Student: The target is a transcriptional repressor from Phycisphaerales, possibly just one domain: MRIDYHNHMAQRSRYTDEILRVVSDAGRPVSVDEIRDALRESGVGTATVYRVVNNCVEGGKLKKVELPNAAARFEPADLPHHHHFECDSCRKVYDVPGCAQGVADLAPEGFEVSQHEILLKGTCPECQEASV

The starting design is an 84-residue minibinder: RIEIQIRLDVPGNILVLNVRFDPKTRELEAAPWFPASPDGDPSVVYPPRPEVRFEGNRLYLENDRAELIFDLSPDGFGIYYRPL

How does it sit?

Tutor: Its first strand pairs with the target's Ser114–Lys121 strand, while other side chains cover the helix around target Leu106 and neighbouring loops. Structures and outcomes here all come from computation, not experiment. I'll label target residues as such; the rest are the binder's.

Student: Arg7 pairs with target Glu117, Glu62 grazes target Leu106, and Phe70 touches target Ile118 and Leu120. Do p.Arg7Lys, p.Glu62Leu and p.Phe70Lys impair binding?

Tutor: Yes, predicted binding is impaired. The first two keep their contacts, but Lys70 loses target Ile118. A charge probably suits that hydrophobic patch poorly.

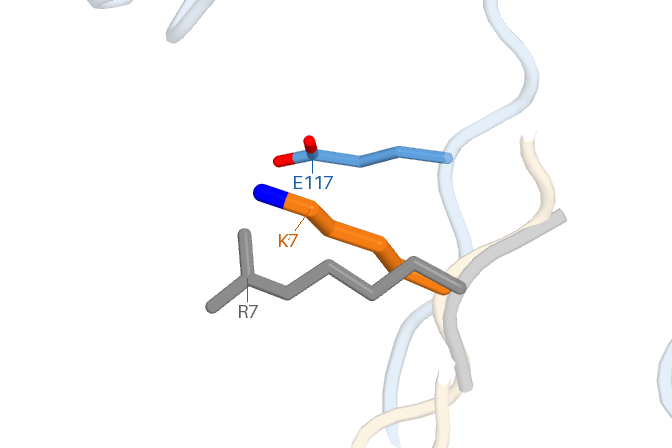
p.Arg7Lys beside target Glu117, with the old side chain gray, the new orange and the target blue. Here and below, any dashes link polar atoms that lie close in one sampled model; some don't hold up in repeat predictions, and the text doesn't count them.

Student: Asn63 hydrogen-bonds to target Asp105's backbone; Ile79 touches target His83, Val96 and Ile118. Do p.Asn63Tyr, p.Phe70Val and p.Ile79Leu weaken or strengthen binding?

Tutor: They weaken it in the model. Leu79 keeps those contacts, but Tyr63 loses the hydrogen bond and the smaller Val70 misses target Ile118. Either could matter.

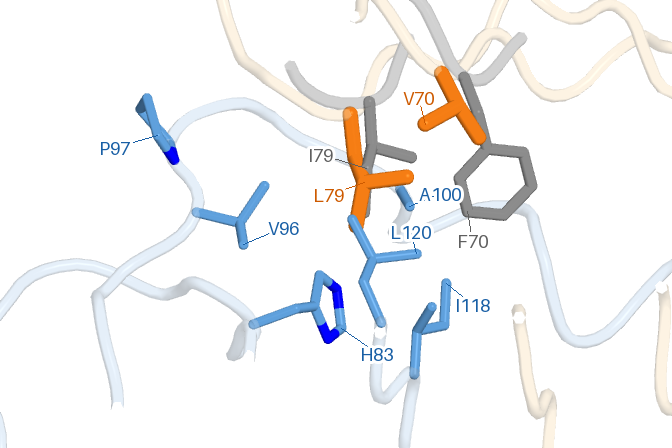
p.Ile79Leu and p.Phe70Val near target Val96, Ile118 and Leu120.

Student: Arg1 and Ile2 only brush target Lys121. Gain, loss or no change from p.Arg1Gly and p.Ile2Val?

Tutor: A predicted gain, making this candidate the reference. Both positions stay peripheral, and the contacts don't explain it.

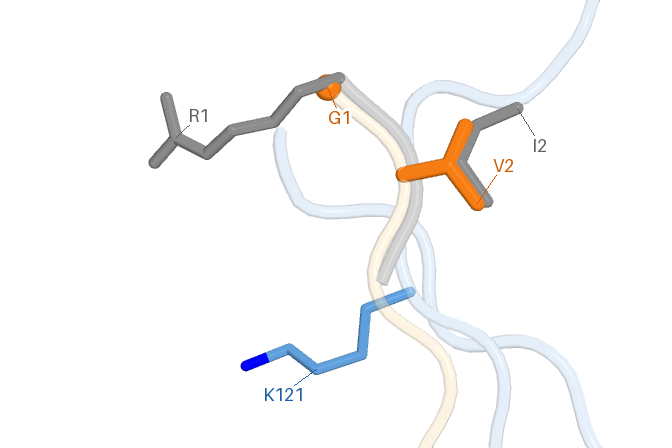
p.Arg1Gly and p.Ile2Val near target Lys121.

Student: Leu15 touches target Pro108 and Phe111; Arg65 and Tyr81 hydrogen-bond to target Ala107 and Asp105, respectively. Is the binder worse after p.Leu15Ile, p.Arg65Lys and p.Tyr81Trp?

Tutor: Yes, it is predicted to bind far worse. Ile15 loses target Phe111 and both hydrogen bonds vanish, so the blame may be shared.

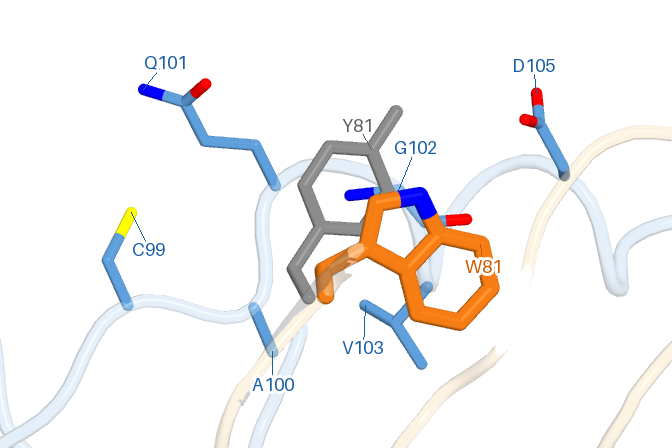
p.Tyr81Trp near target Gly102, Val103 and Asp105.

Student: Gln5 pairs with target Leu119, Trp33 touches target Pro108, and Leu61 touches target Leu106. With p.Gln5Thr, p.Trp33Phe and p.Leu61Val, should we expect improvement?

Tutor: No, expect no meaningful change; the reference stays. Thr5 keeps the backbone pairing, while Phe33 and Val61 make only faint contact, apparently at little net cost.

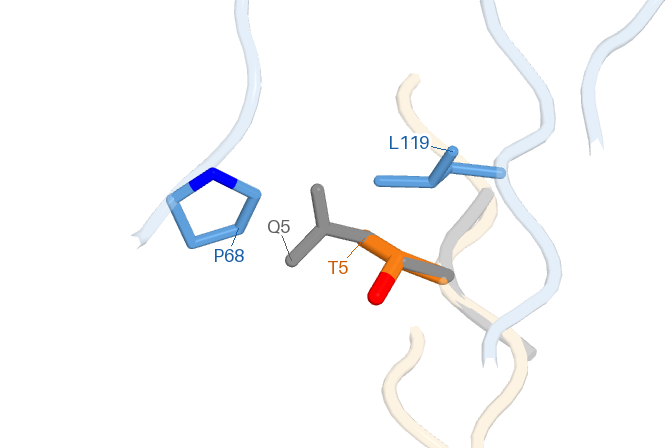
p.Gln5Thr beside target Pro68 and Leu119.

Student: Ile79's backbone also pairs with target Pro97 and Cys99. Do p.Gln5Leu, p.Arg65Phe and p.Ile79Tyr impair binding?

Tutor: Yes, severely, in the prediction. Leu5 stays paired, but Phe65 loses the bond to target Ala107. Tyr79 makes different hydrogen bonds, losing the pairing and target Ile118; its ring may be too bulky.

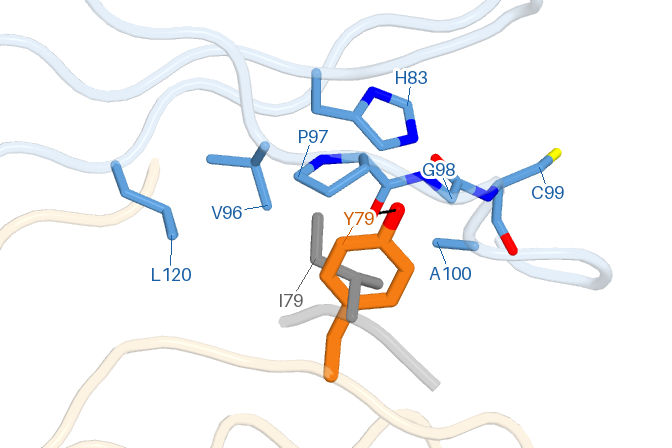
p.Ile79Tyr among target His83, Val96, Gly98 and Cys99.

Student: Pro50 touches target Leu106, and Phe77 touches target Phe85, Val96 and Leu120. Do p.Trp33Tyr, p.Pro50Leu and p.Phe77Pro weaken or strengthen binding?

Tutor: They weaken predicted binding. Leu50 keeps its contact, Tyr33 has no stable partner, and Pro77 leaves the hydrophobic cluster, probably lacking the reach.

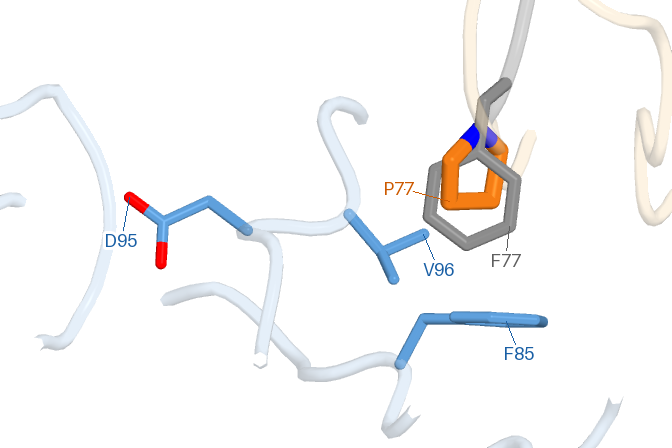
p.Phe77Pro near target Phe85 and Val96, with the old binder overlaid on the new pose.

Student: Gain, loss or no change from just p.Leu15Ile and p.Phe77Pro, at the target Phe111 and Phe85 patches?

Tutor: A large predicted loss. Ile15 shifts from target Phe111 toward Ala107, and Pro77 again leaves its cluster. Two hydrophobic anchors seem to loosen together.

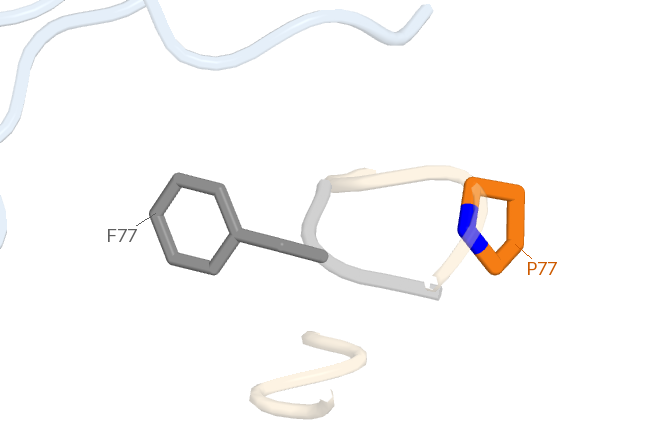
p.Phe77Pro, with the old binder overlaid on the new pose and no target residue close enough to draw.

Student: Leu61 and Asn63 touch target Leu106; Gly78 skims target Val96 and Pro97. Is the binder worse after p.Leu61Ile, p.Asn63Ile and p.Gly78Ser?

Tutor: Yes, its modelled binding is far worse. Ser78 stays marginal and Ile61 loses steady contact. Ile63 drops the bond to target Asp105, and Arg65's bond to target Ala107 goes too, suggesting this loop needs its polar contacts.

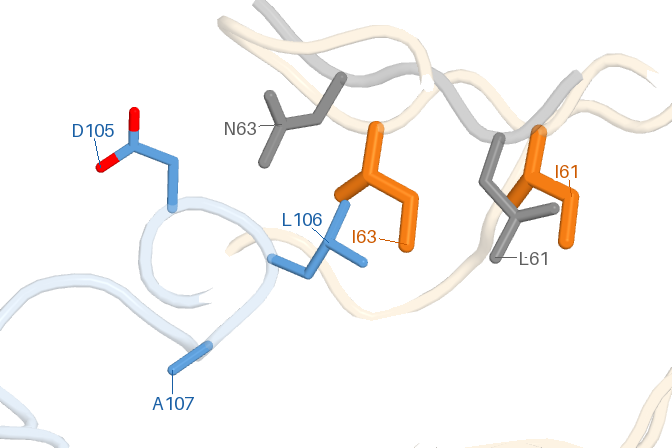
p.Asn63Ile and p.Leu61Ile near target Asp105, Leu106 and Ala107.

Student: Ile6 lies against target Val103 and Ile118; Asp9 pairs with target Ser114 and Gln115. Should we expect improvement from p.Ile6Lys and p.Asp9Tyr?

Tutor: No, expect a steep decline. The model cannot place the binder reliably, so its contacts are unknown. Burying lysine's charge is a plausible cause.

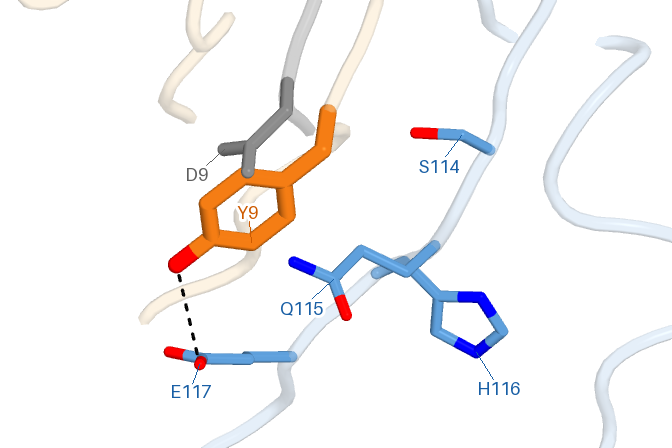
p.Asp9Tyr near target Ser114 and Gln115, in an uncertain pose.

Student: Glu3 pairs with target Lys121, Pro47 touches target Pro108, and Tyr81 contacts target Cys99, Gly102 and Asp105. Do p.Glu3Arg, p.Pro47Ser and p.Tyr81Trp impair binding?

Tutor: No, predicted binding improves, giving a new reference. Arg3 forms a salt bridge with target Asp88, despite the like charge of target Lys121. Ser47 makes little contact, and Trp81 covers target Ala100 to Gly102. The bridge may help; Trp81 also appeared in a much poorer candidate, so its contribution is unclear.

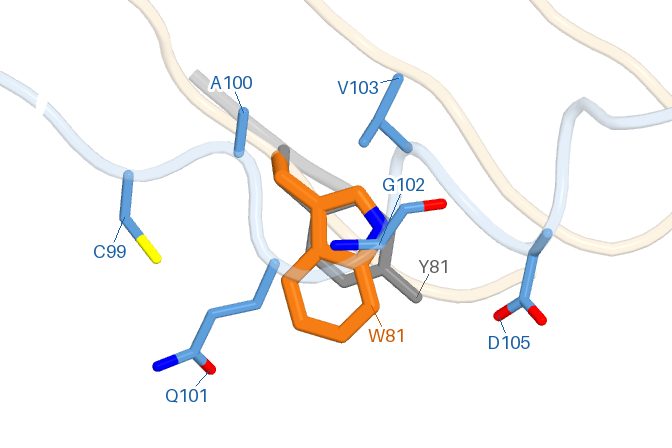
p.Tyr81Trp near target Ala100, Gln101 and Gly102.

Student: Val10 touches target Phe111, Glu112 and Val113. Do p.Arg3Leu, p.Val10Ala and p.Ile79Met weaken or strengthen binding?

Tutor: They weaken it, by prediction. The salt bridge disappears, little Ala10 reaches only target Phe111, and Met79 loses its backbone pairing. Each could contribute.

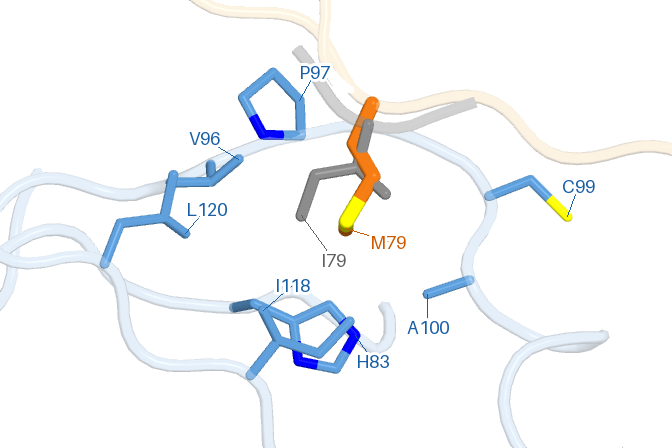
p.Ile79Met among target His83, Val96, Pro97 and Ile118.

Student: Pro50 touches target Leu106; Phe70 and Ile79 share target Ile118. Gain, loss or no change from p.Pro50Leu, p.Phe70Leu and p.Ile79Met?

Tutor: A predicted loss. Leu50 keeps its contact, and Met79 stays paired this time. Leu70 misses target Ile118, as lysine and valine did, suggesting the ring provides the reach.

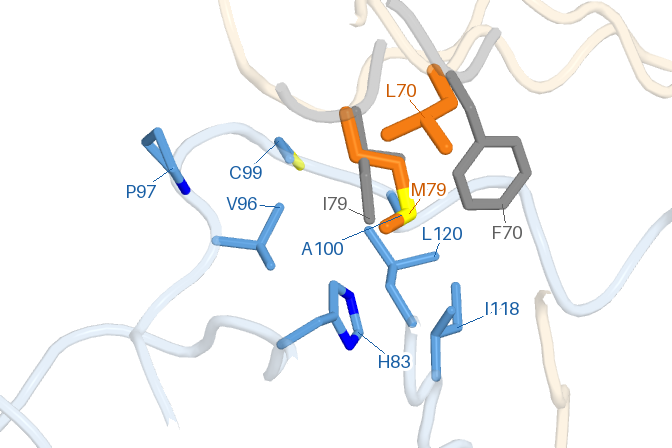
p.Ile79Met and p.Phe70Leu near target Val96, Ile118 and Leu120.

Student: Leu8 nestles among target Val103, Ala107, Val113 and His116; Trp33 now spans target Leu106 to Pro108. Is the binder worse after p.Arg3Glu, p.Leu8Met and p.Trp33Tyr?

Tutor: Yes, it is predicted to bind worse. Glu3 loses the bridge, Met8 loses target Val103 and His116, and Tyr33 covers less. Branched leucine may fill that pocket better.

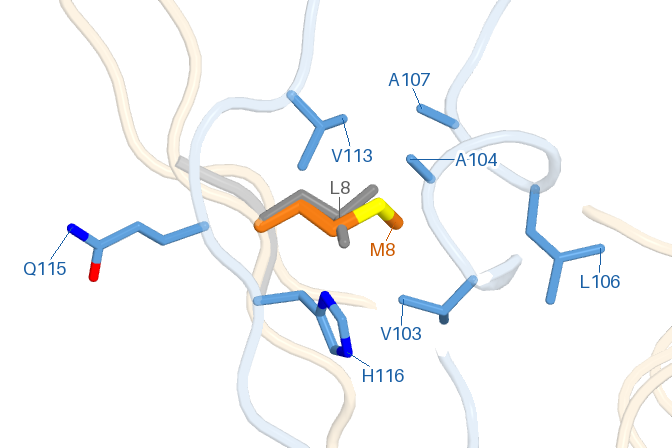
p.Leu8Met among target Val103, Ala107, Val113 and His116.

Student: Tyr80 only grazes target Cys99. Should we expect improvement from p.Arg3Glu, p.Pro50Leu and p.Tyr80Phe?

Tutor: No, expect a decline. Leu50 and Phe80 keep their predecessors' contacts, pointing toward the lost bridge to target Asp88, though without isolating it.

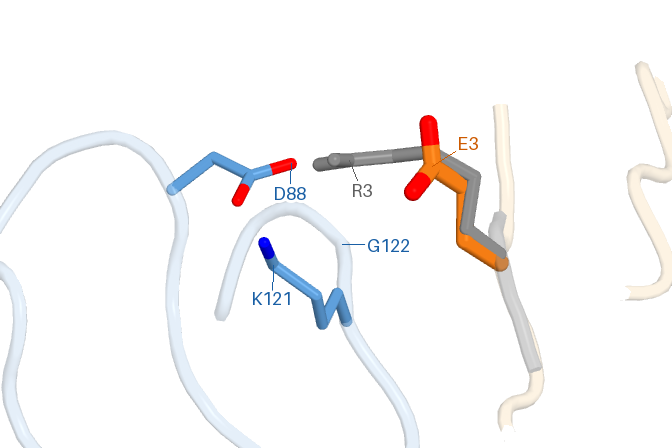
p.Arg3Glu near target Asp88 and Lys121.

Student: Gln5 pairs with target Leu119; Ala66 skims target Asp105 and Leu106, and Gly78 target Pro97. Do p.Gln5Thr, p.Ala66Thr and p.Gly78Arg impair binding?

Tutor: No, predicted binding improves, and this becomes the reference. Thr5 stays paired, Thr66 settles against target Asp105 and Leu106, and Arg78 rests against target Pro97. The larger side chains plausibly fill gaps at the rim.

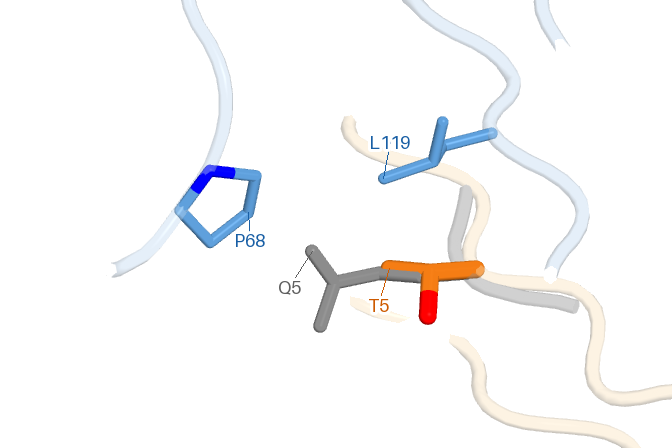
p.Gln5Thr near target Pro68 and Leu119.

Student: Ile6 and Asp9 still hold the target's strand, and Pro50 touches target Leu106. Do p.Ile6Lys, p.Asp9Gly and p.Pro50Tyr weaken or strengthen binding?

Tutor: They greatly weaken predicted binding, leaving no trustworthy placement. Both candidates with Lys6 behave this way, but both also replace Asp9, so the cause stays uncertain.

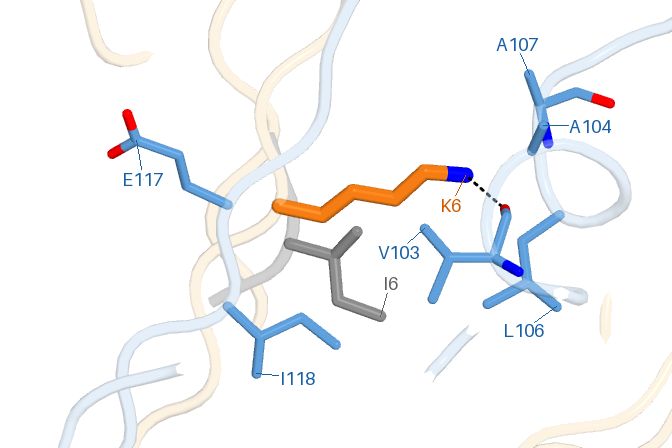
p.Ile6Lys near target Val103 and Ile118, in an uncertain pose.

Student: Arg3 bridges to target Asp88, and Val10 spans target Phe111 to Val113. Gain, loss or no change from p.Arg3Asn and p.Val10Trp?

Tutor: A predicted loss. Neutral Asn3 cannot form the bridge, Trp10 touches only target Phe111, and Pro11 loses target Glu112. Like alanine, tryptophan seems the wrong size here.

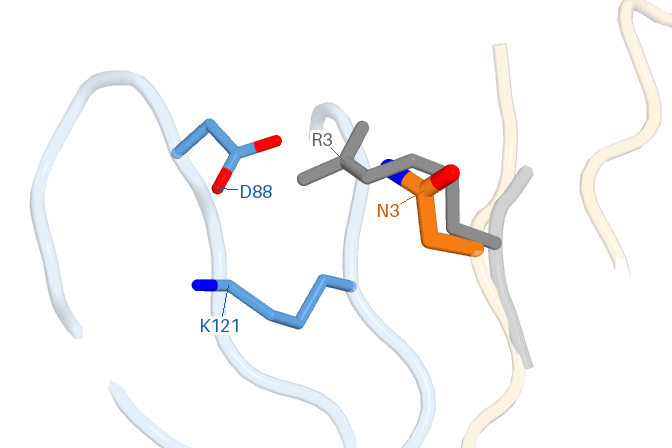
p.Arg3Asn near target Asp88 and Lys121.

Student: Which design is best overall?

Tutor: The one carrying p.Arg1Gly, p.Ile2Val, p.Glu3Arg, p.Gln5Thr, p.Pro47Ser, p.Ala66Thr, p.Gly78Arg and p.Tyr81Trp. It has a confidently modelled interface and is predicted to bind far better than the start: GVRITIRLDVPGNILVLNVRFDPKTRELEAAPWFPASPDGDPSVVYSPRPEVRFEGNRLYLENDRTELIFDLSPDGFRIYWRPL

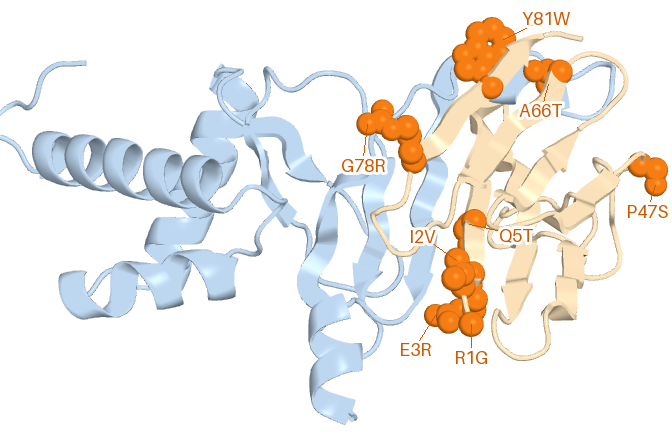
The final complex, with the target pale blue, the binder pale orange and changed side chains as orange spheres.

Student: So what does this target want?

Tutor: Replacements come in groups, so individual roles are inferred. The predictions favor backbone pairing through positions 3, 5, 7, 9 and 79, backed by well-fitted hydrophobic side chains: Ile6, Leu8, Val10, Leu15 and Ile79, plus the rings of Phe70 and Phe77. They favor Arg3 opposite target Asp88, Asn63 and Arg65 bonding to the target's backbone, and Thr66 and Arg78 at the rim. They disfavor charge at 6 or 70, smaller side chains at 70 or 77, bulky rings at 10 or 79, and giving up the polar groups at 63 and 65.